# Mutating an antibody Fv against a bacterial HIRAN domain

The target is a bacterial HIRAN domain-containing protein. Its site centres on a largely helical stretch from R21 to F28 and the following loop through L31, with L87 and D89 alongside.

Target sequence: MPSRKKVILQESPLAGFQYHRGPAIWPFLQLGETLHLKREPSNPHDRYAIAVWFKNEHLGYIPKRENRTLARLLDQGERLEATIIRLLDDDNPWRRIRFQVTWIGERTSEWVS

Starting Fv: VH: QVQLQHSGGGLEQPGGSLRISCAASGFTISSYAMSWVRQAPGKGLQWVSTILDDDSNTHYADSVRGRFTVSRDTSKNMVYLQMNSLRVEDTALYYCVKFGRGSDFWGQGTLVTVSS VL: DIQMTQSPATLSVSPGETVTLSCRASQSISQGLAWYRHKAGQAPMILVSGASTLASGAPARFSGSGYGTEFTLTITSLQSEDFAVYYCLQLYNMRVTFGQGTKVEVK

All structures and binding effects here are predictions from modelled interfaces, not measurements. Antibody residues are marked HC (heavy chain) or LC (light chain) and numbered sequentially along each chain; unmarked residues belong to the target. Each variant is built on, and compared with, the best design so far, called the incumbent.

## HC Y to L at position 32, LC M to I at position 94

HC Y32 packs against P23, and LC M94 against F28. What these mutations do to predicted binding is essentially nothing, so the starting design stays. Both replacements keep the same partners, suggesting that aliphatic side chains can serve here, although LC L91 loses its packing on F28.

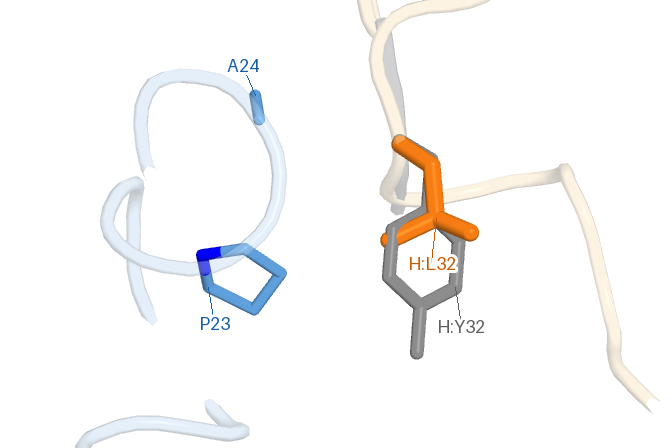
HC Y to L at position 32 beside P23 and A24, with the old side chain gray, the new one orange and target residues blue. The close-ups each come from a single predicted structure, whose polar contacts are dashed; a bond that most other predictions lack is treated as absent in the text.

## HC S to T at position 31, LC N to A at position 93

HC S31 rests on P23 and forms a backbone-to-backbone hydrogen bond with A24, while LC N93 only grazes F28. Predicted recognition of the target is about equal to the incumbent's, and neither mutation is kept. Threonine preserves serine's contacts, and alanine remains peripheral.

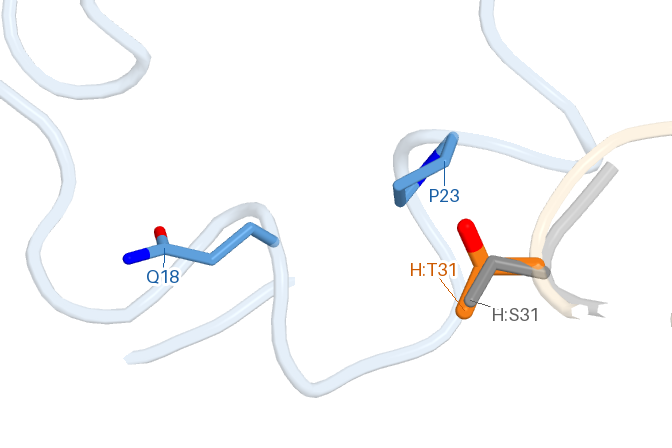
HC S to T at position 31, with Q18 and P23.

## HC G to D at position 100, LC Y to K at position 92

HC G100 skims W26 and P27, and LC Y92 skims Q30. The model returns improved binding, making this the incumbent. The new residues also touch only lightly, though HC R101 gains packing on P27. LC K92 lies near E33 and HC D100 near R96, so charge complementarity may help, but the contacts offer no clear explanation.

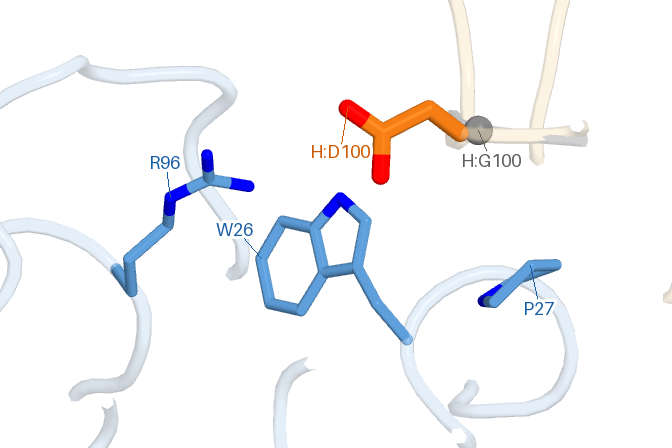
HC G to D at position 100, with W26, P27 and R96.

## HC D to V at position 53, HC S to A at position 103

HC D53 packs against R21 and A24 and forms a salt bridge with R21; HC S103 now just brushes D89. The pair sharply reduces predicted binding and is dropped. No reliable pose emerges. Losing the salt bridge is a plausible cause, though the alanine may contribute.

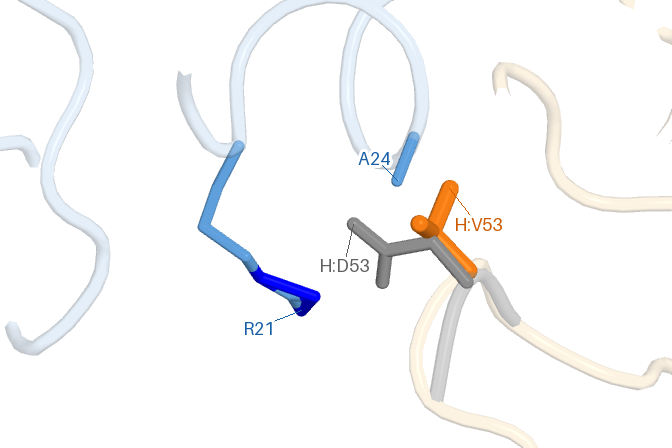
HC D to V at position 53, laid onto the earlier design's pose, with R21 and A24.

## HC D to T at position 53, LC Q to D at position 31

HC D53 pairs with R21, while LC Q31 packs against L31 and hydrogen-bonds through its backbone to Q30. Modelled recognition is far poorer than the incumbent's, so both mutations are discarded. Again the complex cannot be placed with confidence. Threonine is polar but uncharged, which hints that polarity alone does not satisfy R21.

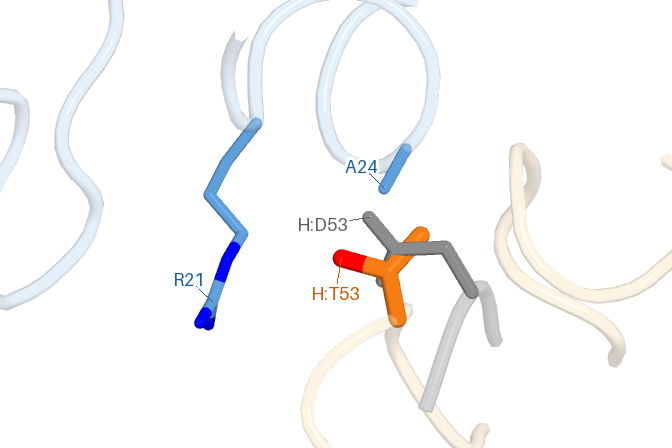
HC D to T at position 53, with R21 and A24.

## HC L to I at position 52, HC F to L at position 99

HC L52 makes glancing contact with R21, A24 and I25, and HC F99 lies against P27. The prediction is greatly improved binding, and both mutations carry forward.

HC I52 packs against F28 and hydrogen-bonds through its backbone to R21, while HC L99 keeps P27. The HC S30 backbone also bonds to R21, and HC N57 to E57. HC D53 loses its packing but retains the salt bridge. The β-branched isoleucine or the smaller leucine may let the heavy chain seat better; their contributions cannot be separated.

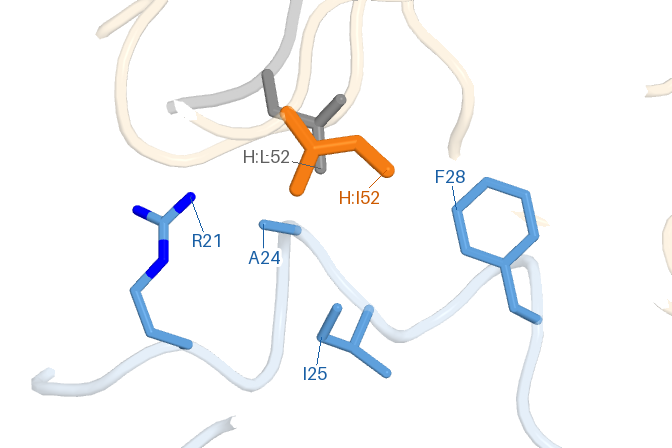
HC L to I at position 52, with R21, A24, I25 and F28.

## HC I to L at position 52, HC D to Q at position 100

HC I52 engages R21 and F28, while HC D100 sits loosely by W26, P27, D89 and R96. Together these mutations cut predicted binding severely, and the incumbent stands. There is no dependable pose to inspect. Earlier designs dock with leucine at HC 52, so the lost charge at HC 100 may share the blame.

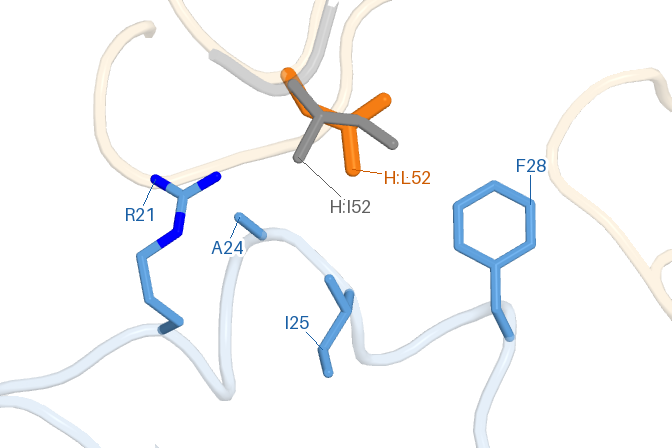
HC I to L at position 52, with R21, A24, I25 and F28.

## HC S to T at position 31, LC M to F at position 94, LC V to L at position 96

HC S31 holds its backbone bond to A24, LC M94 packs against F28, and LC V96 grazes that ring. Predicted recognition improves over the incumbent, and all three mutations are adopted.

LC F94 spans I25, F28 and K55, HC T31 adds packing on P23, and LC L96 remains marginal. The broad aromatic ring is the likeliest contributor, since it covers more nonpolar surface than methionine or the isoleucine tried earlier, but no variant isolates it.

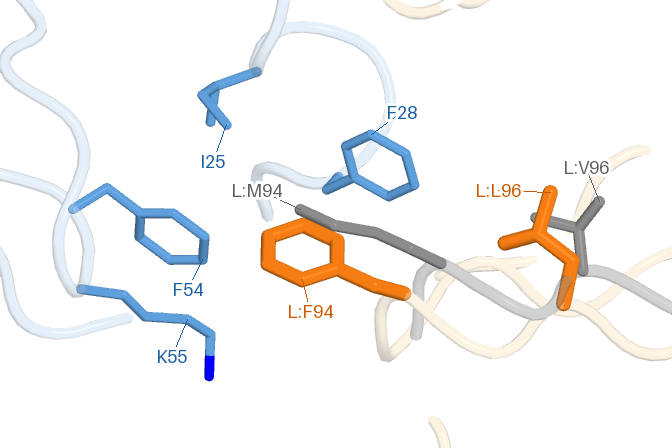
LC M to F at position 94 and V to L at position 96, with I25, F28, F54 and K55.

## HC T to D at position 31, LC L to E at position 91

HC T31 packs against P23 and bonds to A24, and LC L91 packs against F28. The model gives heavily impaired binding, so the variant is set aside. HC D31 keeps the backbone bond but loses P23, while LC E91 merely skirts P27, F28 and Q30. Carboxylates are costly to desolvate and probably suit these nonpolar surfaces poorly.

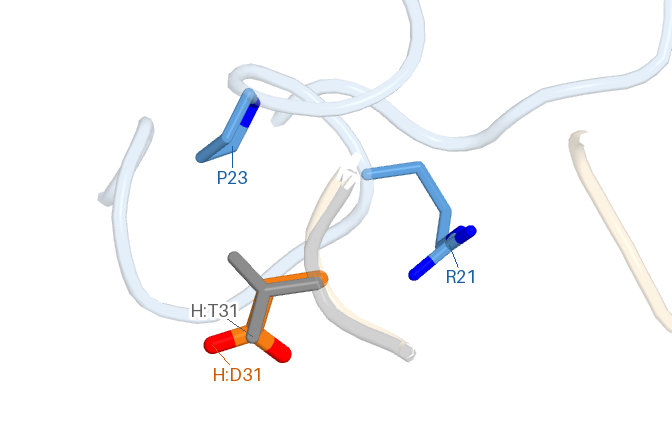
HC T to D at position 31, with R21 and P23.

## HC T to I at position 58, LC Q to D at position 31

HC T58 has no persistent target contact; LC Q31 packs against Q30 and bonds to it through its backbone. Predicted binding hardly moves, and the incumbent remains. HC I58 stays out of contact, while LC D31 packs against Q30 and L31 and hydrogen-bonds to the L31 backbone. This tolerance suggests that threonine at HC 53 caused the earlier loss involving LC D31.

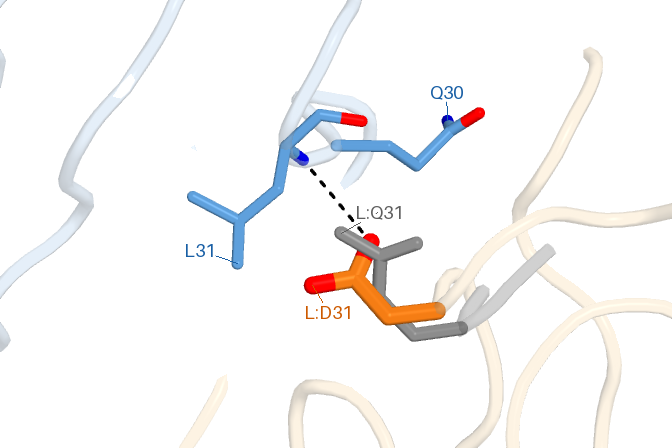
LC Q to D at position 31, with Q30 and L31.

## LC Q to D at position 31, LC T to S at position 53

LC Q31 engages Q30, whereas LC T53 has no lasting partner. Modelled recognition matches the incumbent's, and neither mutation is retained. LC S53 also stays clear of the target. LC D31 packs against L31 and bonds to its backbone, apparently an even trade for the Q30 contacts.

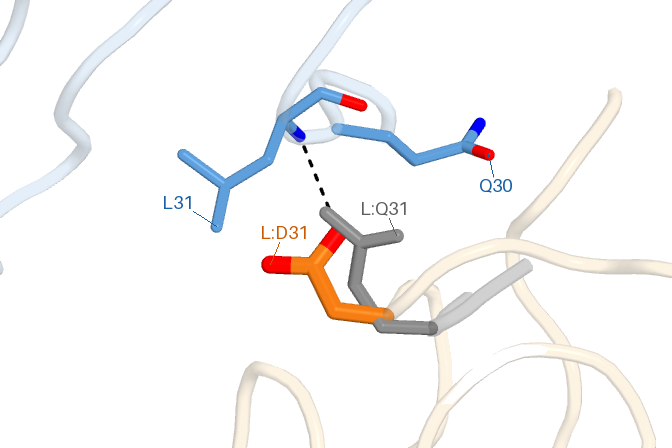
LC Q to D at position 31, with Q30 and L31.

## HC S to L at position 103, LC L to F at position 91

HC S103 lies at the edge of D89, and LC L91 rests on F28. The computed result is badly impaired binding, leaving the incumbent in place. No convincing pose forms. Both side chains grow, so crowding is possible, as is a poor match between leucine and the charged D89.

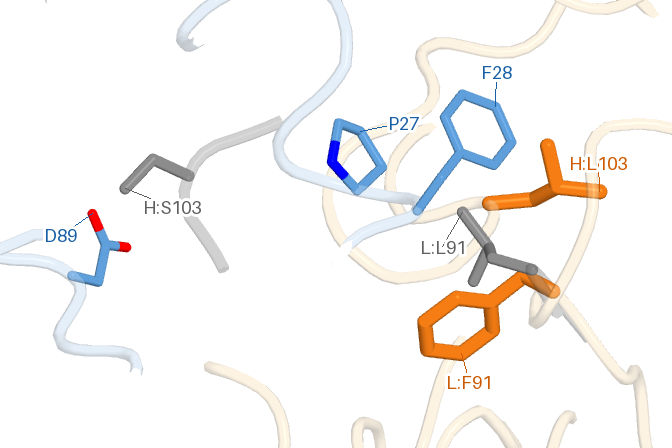
LC L to F at position 91 and HC S to L at position 103, with P27, F28 and D89.

## HC D to Y at position 53, LC Q to I at position 31

HC D53 bridges to R21 while lying near the like-charged E57, and LC Q31 contacts Q30. These mutations lower predicted binding steeply and are not kept.

HC Y53 packs against R21, but the salt bridge disappears, along with the backbone bonds from HC S30 and HC I52 to that arginine. LC I31 keeps the Q30 backbone bond and packs against L31. The disruption around R21 therefore looks the likelier cause.

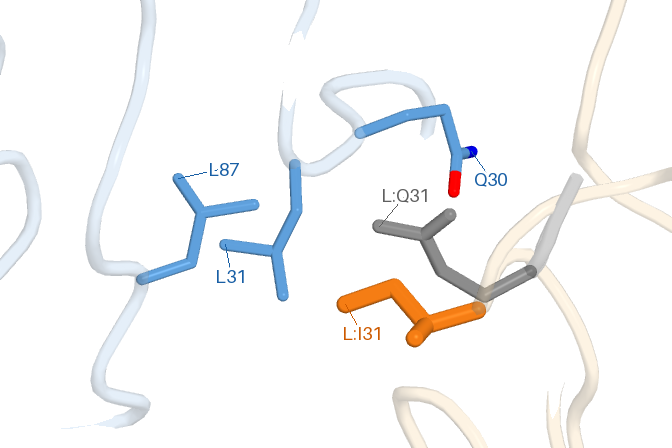
LC Q to I at position 31, with Q30, L31 and L87.

## HC S to F at position 30, LC S to D at position 30

HC S30 bonds to R21 through its backbone, and LC S30 lightly touches Q30. Predicted recognition is level with the incumbent's, so the serines stay. HC F30 preserves the bond, which needs no particular side chain, and adds packing on R21 without evident benefit. LC D30 remains peripheral.

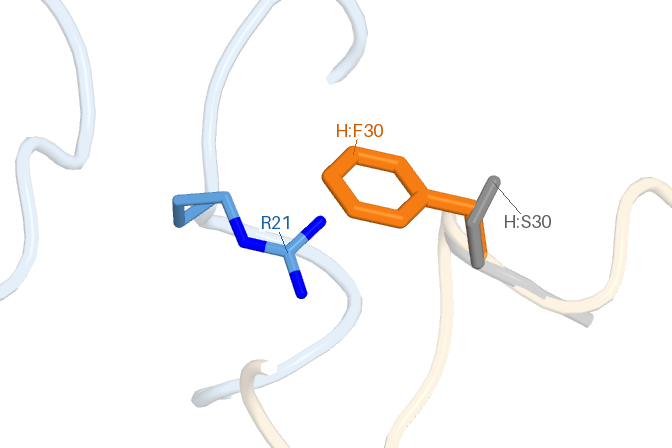
HC S to F at position 30, with R21.

## HC T to I at position 58, LC Q to D at position 31, LC T to S at position 53

Of the original residues, only LC Q31 steadily contacts the target, at Q30. The model shows essentially unaltered binding, and the incumbent holds. LC D31 again bonds to the L31 backbone, and HC CDR3 gains contacts with F28, L87 and D89. Extra contacts evidently need not raise predicted affinity.

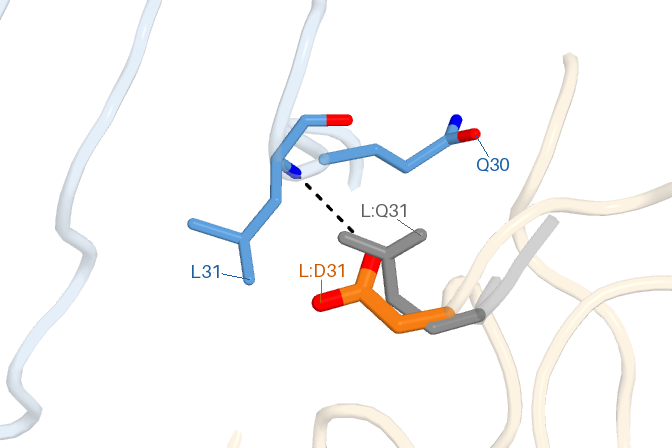
LC Q to D at position 31, with Q30 and L31.

## The final design

The best design overall is the variant that introduces LC F94. It carries HC T31, I52, L99 and D100 with LC K92, F94 and L96. Its modelled interface is confident, and its predicted binding is far better than the starting design's.

Final Fv: VH: QVQLQHSGGGLEQPGGSLRISCAASGFTISTYAMSWVRQAPGKGLQWVSTIIDDDSNTHYADSVRGRFTVSRDTSKNMVYLQMNSLRVEDTALYYCVKLDRGSDFWGQGTLVTVSS VL: DIQMTQSPATLSVSPGETVTLSCRASQSISQGLAWYRHKAGQAPMILVSGASTLASGAPARFSGSGYGTEFTLTITSLQSEDFAVYYCLQLKNFRLTFGQGTKVEVK

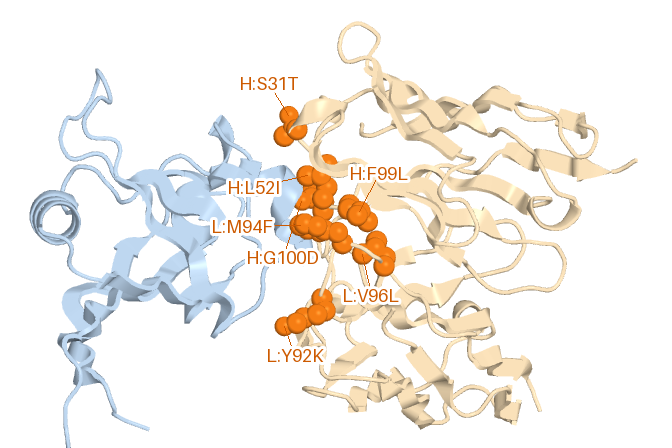
The whole final complex, with the target pale blue, the binder pale orange and side chains that differ from the start as orange spheres.

## What the target wants

At R21, the predictions favor an aspartate at HC 53, supported by backbone bonds from HC 30 and 52. Every variant replacing that aspartate fares far worse, though each carries another mutation.

Along P23 to F28, they favor well-fitted nonpolar contacts: HC T31 and Y32 on P23, HC L99 on P27, and HC A33, HC I52, LC L91 and LC F94 around F28. HC R101, never varied, packs against W26 and P27 and bonds to the W26 and L29 backbones. HC D100 and LC K92 are worth retaining, though their roles are less clear.

HC 30 and 58 and LC 30, 31 and 53 appear permissive. With the caveat that these mutations come in combinations, the predictions argue against neutralizing HC 53, placing carboxylates against P23 and F28, or adding bulk at LC 91 and HC 103.